A helical binder on this site of a YecA family protein from Cellvibrionales faces a mixed chemical problem. The target's helices and loops place greasy side chains, which prefer to be buried, beside charged and polar ones, which need water or a partner. How should a binder cover such a surface?

The target sequence: MAYSTDIVTFDSLQALFLDLNVDVTPSMFHGFVCGLLIRRGIDESQVFRKLEKWLLLSSEQRDILRECLYGYQDVVNNDLRDINYGFHPLLPSDHKPLNAKLNELANWCKHFLSGLTEIWDSQFETTEDTVEALKDLVEVTNVSLDTEVGGEGDFEYLLEHVRILVQVIYSDLHQSD

The starting design, a 76-residue minibinder: MTNKLKALKREFRAEMKLSMLEILLEMDAEGMSPEDKPAFKQLFEDFFDEFGKIDDPEDLEDLFEKFEEAVEELKK

The predicted pose of the binder on its target:
Amino acid sequence: MAYSTDIVTFDSLQALFLDLNVDVTPSMFHGFVCGLLIRRGIDESQVFRKLEKWLLLSSEQRDILRECLYGYQDVVNNDLRDINYGFHPLLPSDHKPLNAKLNELANWCKHFLSGLTEIWDSQFETTEDTVEALKDLVEVTNVSLDTEVGGEGDFEYLLEHVRILVQVIYSDLHQSD
Amino acid sequence: MTNKLKALKREFRAEMKLSMLEILLEMDAEGMSPEDKPAFKQLFEDFFDEFGKIDDPEDLEDLFEKFEEAVEELKK
Repeated sequence: MAYSTDIVTFDSLQALFLDLNVDVTPSMFHGFVCGLLIRRGIDESQVFRKLEKWLLLSSEQRDILRECLYGYQDVVNNDLRDINYGFHPLLPSDHKPLNAKLNELANWCKHFLSGLTEIWDSQFETTEDTVEALKDLVEVTNVSLDTEVGGEGDFEYLLEHVRILVQVIYSDLHQSD
Repeated sequence: MTNKLKALKREFRAEMKLSMLEILLEMDAEGMSPEDKPAFKQLFEDFFDEFGKIDDPEDLEDLFEKFEEAVEELKK
């Protein structure tokens, strides 16, 4: 049975991963895919090979995921390209507890960096702006539940900061557009 | 492979990639020779290869400890 879902939502991806018995969150998954796609040069088959390797999929799980994610790369690419107007990390809905949202934002950032590292070649060249943005994203991955956060305003500030950092990296890597 | 082992492998893979990126960023900031980057990358590829062969959670944790030690040596 093919999953007939709009898989761009947190809830639909979460349902898919529960059905597949794959223990990752939608934030982890979306982050990883965004990282794979932040630079040009990776095609759909390469994306799926890296997903399969990361998620340790059986052949049955792989076949189901390929069908459900048909066209997903184009959706994510369009969102990344429209970063000034629409890109948003896939996170739990606003009504969820603050610590859950912070954890998933940190998870998003960690997996974005992991995905980006997968496409990073040995002759890696970056600008100072991209290096600084990546260092700031690394700091977001270290957000601790033990840290007293000032509330929803601090989460919104951090989220907006992450969106800006991704925009800086994307714009830098797509200067020739 | 058990779901528990898969979850550990996913977690450790993400940690290893983050460590790799942090070191790459540090090397660029210090102006390290391009010749050093291939050896550094080969170290990580070797760990990823061994990592894929592990079938036991204790052995996986042992490999991750060896990885952390190798990363500390690189920072000297």

Every structure and outcome here is a computer prediction, and none is a laboratory measurement. Each candidate makes one replacement in the binder and is compared with the baseline, the best design up to that point.

Problem: What does Leu25Gln do in the binder's first helix?

Solution: The candidate comes out far behind in the prediction. Leu25 rests against the target's Val131 and Leu134, and with glutamine no reliable binding arrangement emerges. A polar amide probably gains too little from these hydrocarbon neighbours to pay for leaving water.

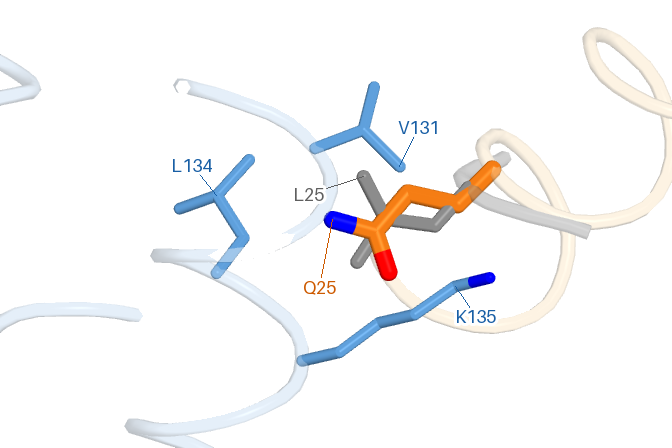
Leu25Gln beside the target's Val131, Leu134 and Lys135, with the old side chain gray, the new one orange and target residues blue. Only one of the repeated predictions is pictured each time, with dashes for its possible hydrogen bonds; a bond that most other predictions lack is treated as absent in the text.

Problem: How does Pro34Lys fare in a binder loop?

Solution: The prediction is essentially unchanged. Neither proline nor lysine keeps a lasting contact with the target, so the added charge has no evident partner there.

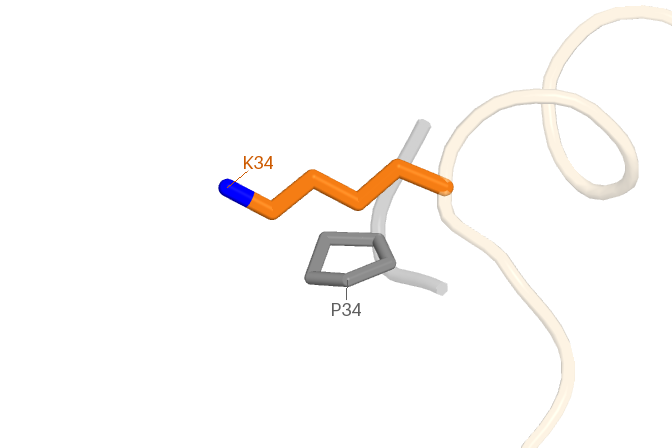
Pro34Lys, with no target residue near enough to draw.

Problem: What follows from Asn3Thr, near the start of the first helix?

Solution: The candidate draws level with the baseline. Both side chains only graze the target's Asn21, so one small polar residue seems as suitable as the other.

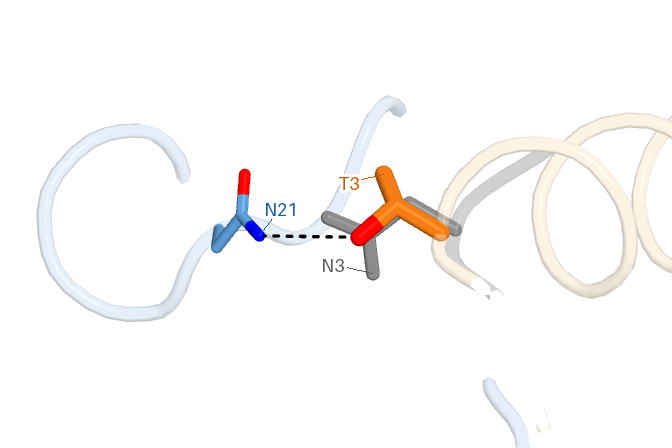
Asn3Thr near the target's Asn21.

Problem: What happens with Lys17Ala, midway along the first helix?

Solution: The modelled interface holds steady. Lys17 lies against the target's Ser114, Thr117 and Glu118, forming a salt bridge with the last. Alanine keeps the serine and threonine contacts but cannot reach the glutamate. Other contacts rearrange, and a new salt bridge between the binder's Glu11 and the target's Lys110 may help offset the loss.

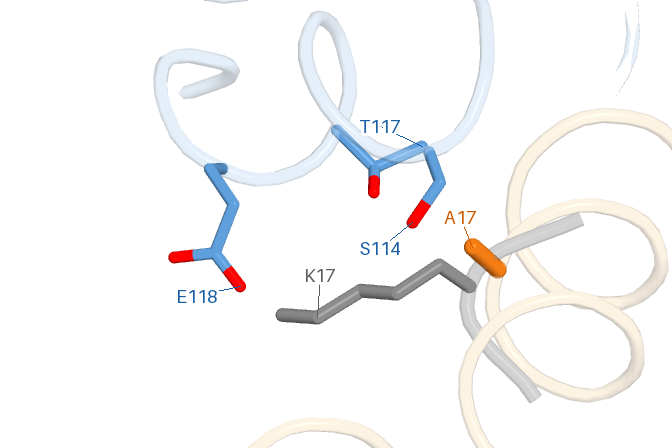
Lys17Ala with the target's Ser114, Thr117 and Glu118.

Problem: How does Leu21Tyr play out, a turn further along?

Solution: The modelled interface deteriorates sharply. Leucine touches the target's Leu113, while tyrosine also reaches Leu116, Thr117 and Trp120. However, the binder's Arg13 loses its contacts with the target's Lys53 and Trp54, and the binder's Glu15 no longer lies against Lys110. The bulky ring may disturb how the helix sits, so touching more residues need not mean a better fit.

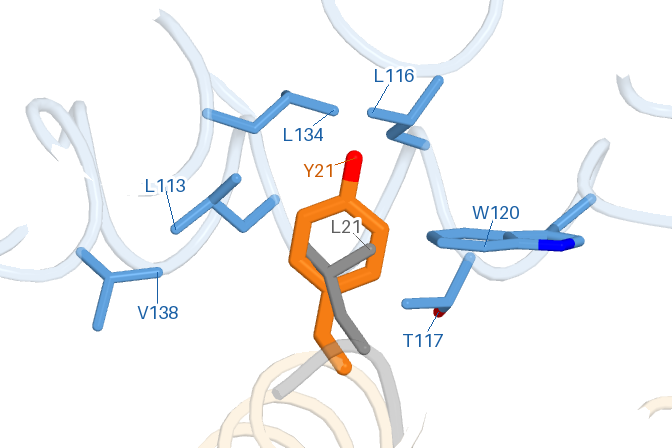
Leu21Tyr among the target's Leu113, Leu116, Thr117 and Trp120.

Problem: What is the effect of Arg13Leu in the first helix?

Solution: The candidate neither gains nor loses appreciably. Arg13 leans on the target's Lys53 and Trp54 and forms a salt bridge with Glu118, whereas leucine makes no lasting contact. Removing arginine also removes a positive charge close to that of Lys53, so lost attraction and relieved repulsion may roughly cancel.

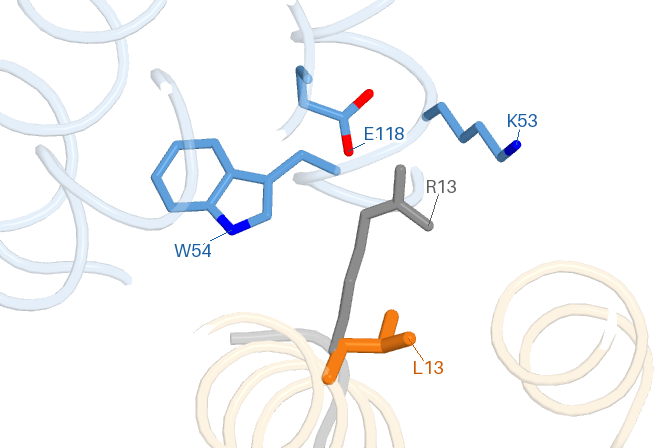
Arg13Leu with the target's Lys53, Trp54 and Glu118.

Problem: Where does Ala70Val, in the third helix, leave the design?

Solution: It stays about where it was in the prediction. Neither residue engages the target consistently, and the small contact losses along the first helix carry no clear cost.

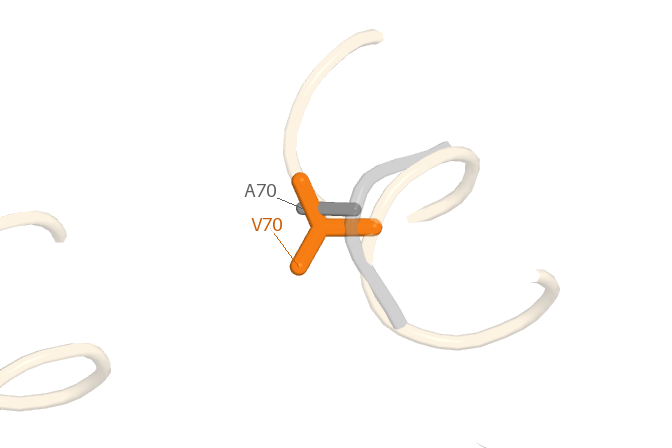
Ala70Val, with no target residue within drawing range.

Problem: What comes of Glu15Lys, a charge reversal in the first helix?

Solution: This candidate comes out behind in the prediction. Glu15 forms a salt bridge with the target's Lys110, but lysine finds no stable contact, plausibly because the two positive charges repel. The binder's Arg13 also slips away from the target's Lys53 and Trp54.

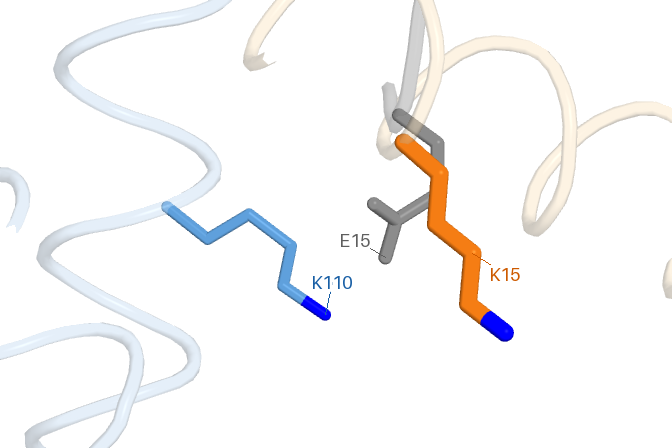
Glu15Lys opposite the target's Lys110.

Problem: How does Ala29Glu fare toward the end of the first helix?

Solution: The modelled interface improves greatly. Alanine only brushes the target's Lys135, while the longer glutamate forms a salt bridge with it and lies against Val131. The binder's Ala14 also gains contact with the target's His111. The new charge pair likely helps secure this end of the helix. Ala29Glu is carried forward into the baseline.

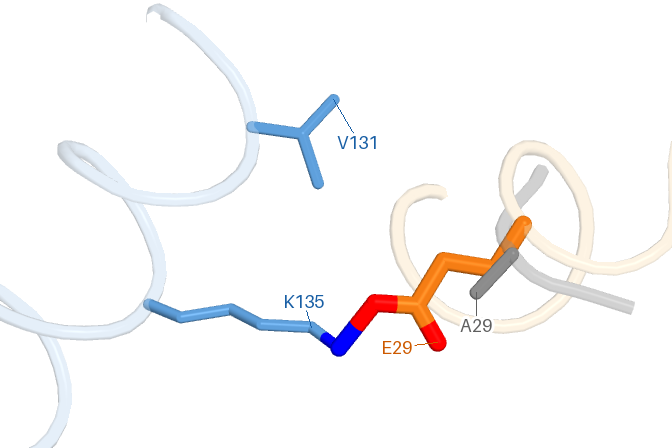
Ala29Glu with the target's Val131 and Lys135.

Problem: What does Asp28Tyr do at the neighbouring position?

Solution: The candidate comes out ahead in the prediction. Aspartate makes a hydrogen bond to the target's Thr126. Tyrosine instead spreads over Thr126, Thr127 and Val131 and forms a hydrogen bond to the backbone of Glu128, while the binder's Leu25 gains contact with the target's Lys135. A broad ring with a polar tip appears to suit this partly polar junction of loop and helix. The baseline now carries Asp28Tyr + Ala29Glu.

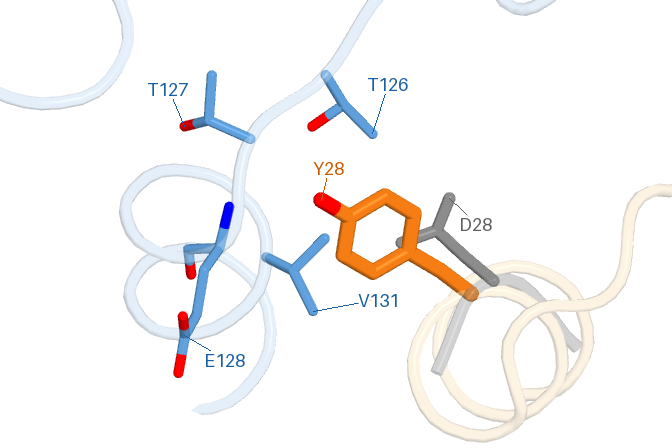
Asp28Tyr with the target's Thr126, Thr127, Glu128 and Val131.

Problem: What follows from Lys41Ile in the second helix?

Solution: The prediction shows no real change. Lysine has no regular partner on the target, while isoleucine touches Asp121, and the binder's Lys37 picks up the target's Ser122 and the backbone of Phe124. These additions bring no net benefit, perhaps in part because aspartate is a poor partner for a greasy side chain.

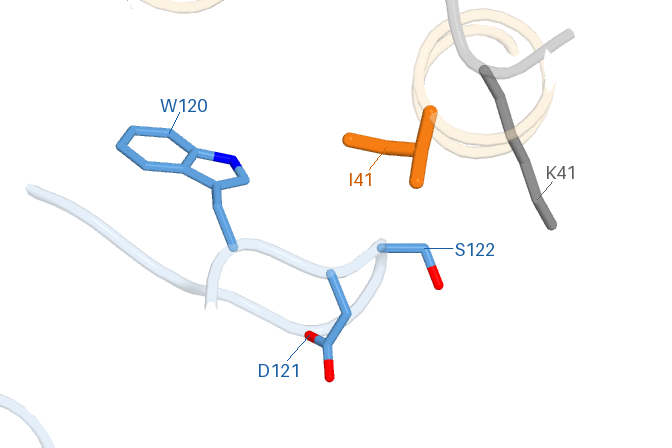
Lys41Ile near the target's Trp120, Asp121 and Ser122, with the old binder laid onto the new pose.

Problem: What happens with Leu21Ile, back in the first helix?

Solution: The modelled interface deteriorates. In the current baseline, Leu21 touches the target's Leu113, Thr117 and Trp120. Isoleucine loses the tryptophan, and the binder's Leu18 trades the target's Leu113 for Val138. The two side chains are equal in size and similarly greasy, so shape is the likely cause: isoleucine branches closer to the backbone.

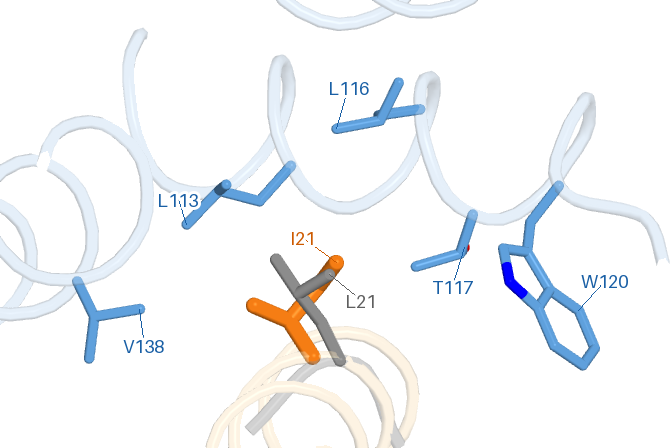
Leu21Ile with the target's Leu113, Thr117 and Trp120.

Problem: How does Leu25Lys compare with the baseline?

Solution: It falls far behind in the prediction. Leu25 now nestles among the target's Trp120, Val131, Leu134 and Lys135, and lysine retains only Lys135. The binder settles in a different position, and its Arg10 loses hydrogen bonds to the target's Trp54 and Leu55. As with glutamine, the likely trouble is a water-loving group in a hydrophobic patch.

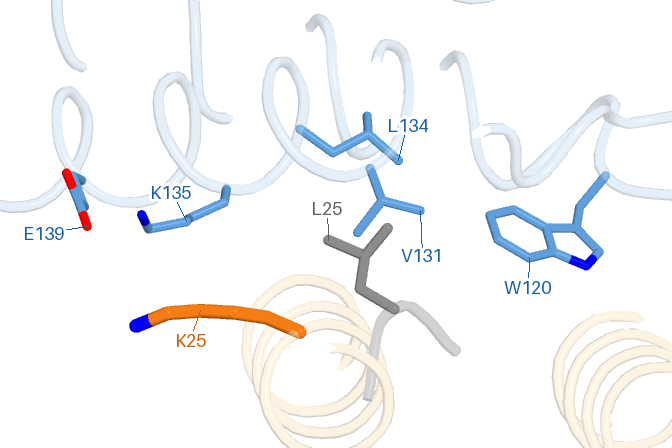
Leu25Lys with the target's Trp120, Val131, Leu134 and Lys135.

Problem: What is the result of Leu21Asn?

Solution: The modelled interface deteriorates severely. Asparagine stays against the target's Leu113 and forms a hydrogen bond to its backbone, but gives up Thr117 and Trp120. The new bond apparently cannot replace leucine's nonpolar packing. Together with tyrosine and isoleucine, this suggests that the position is selective about size, shape and polarity.

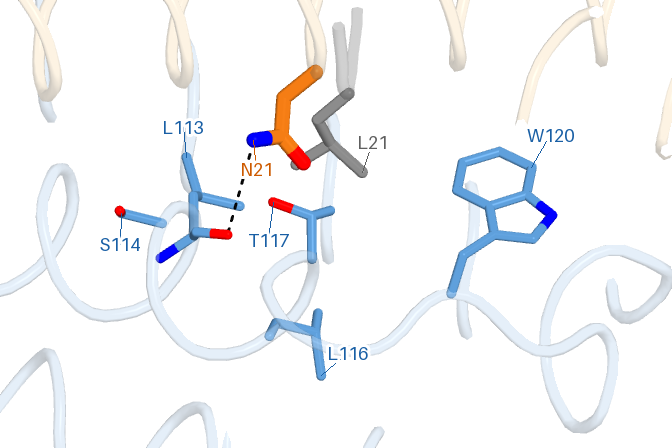
Leu21Asn with the target's Leu113, Thr117 and Trp120.

Problem: Where does Glu15Gln leave the design?

Solution: Candidate and baseline are roughly even in the prediction. Glutamine still lies against the target's Lys110, with a hydrogen bond in place of the salt bridge. Given the earlier result with lysine, this position seems to need a compatible polar partner more than a full negative charge.

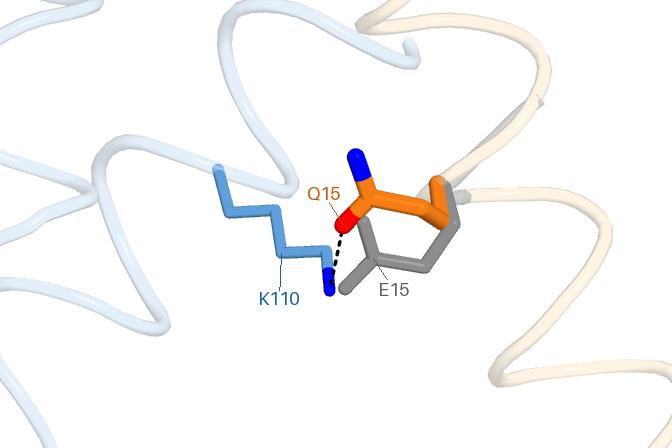
Glu15Gln opposite the target's Lys110.

Problem: What does Arg10Gly do, early in the first helix?

Solution: The candidate ends up far behind in the prediction. Arg10 lies along the target's Trp54 and Leu55, with hydrogen bonds from its own backbone to Trp54 and to the backbone of Leu55. Glycine merely skims Trp54. The binder moves, and its Arg13 loses the salt bridge with the target's Glu118, although its Asn3 gains bonds to the target's Asn21. Both the missing side chain and glycine's tendency to loosen helices may contribute.

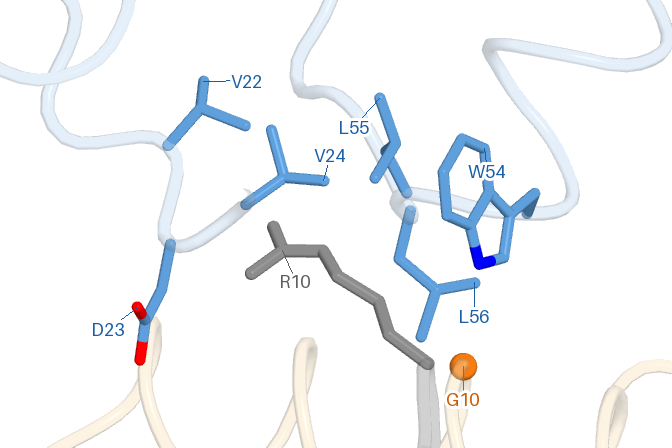
Arg10Gly near the target's Trp54, Leu55 and Leu56.

The best design overall is Asp28Tyr + Ala29Glu. It comes out far ahead of the starting design, and its interface is predicted with confidence.

The final sequence: MTNKLKALKREFRAEMKLSMLEILLEMYEEGMSPEDKPAFKQLFEDFFDEFGKIDDPEDLEDLFEKFEEAVEELKK

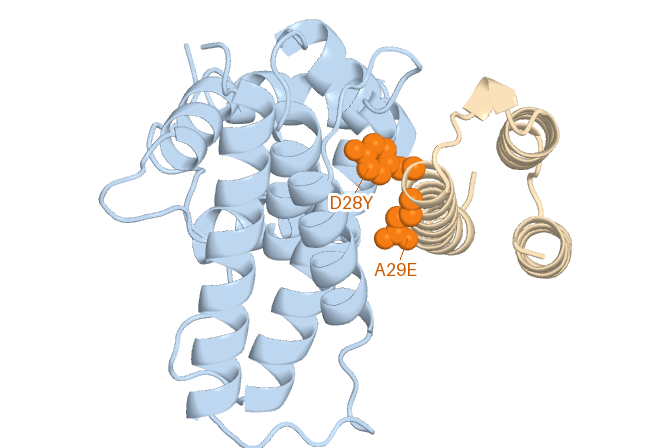
The final complex, with the target pale blue, the binder pale orange and the side chains that differ from the start as orange spheres.

Against this target, the predictions favor an interface carried by the binder's first helix, with leucines at positions 21 and 25. Leu21 meets the target's Leu113, Thr117 and Trp120, while Leu25 covers Trp120, Val131, Leu134 and Lys135. Polar or charged replacements at these positions are best avoided, and at 21 even isoleucine or tyrosine is unfavorable.

On one side of this core, the predictions favor keeping the binder's Arg10 against the target's Trp54 and Leu55, though glycine is the only alternative tried. On the other, they favor an aromatic residue with a polar tip at binder position 28, over the target's Thr126 to Val131, and an acidic residue at 29, facing the target's Lys135.

Binder position 15 accepts glutamate or glutamine opposite the target's Lys110, while a positive charge there is disfavored. The salt bridges from the binder's Arg13 and Lys17 each appear dispensable when removed singly, and the replacements tried at 3, 34, 41 and 70 make little predicted difference.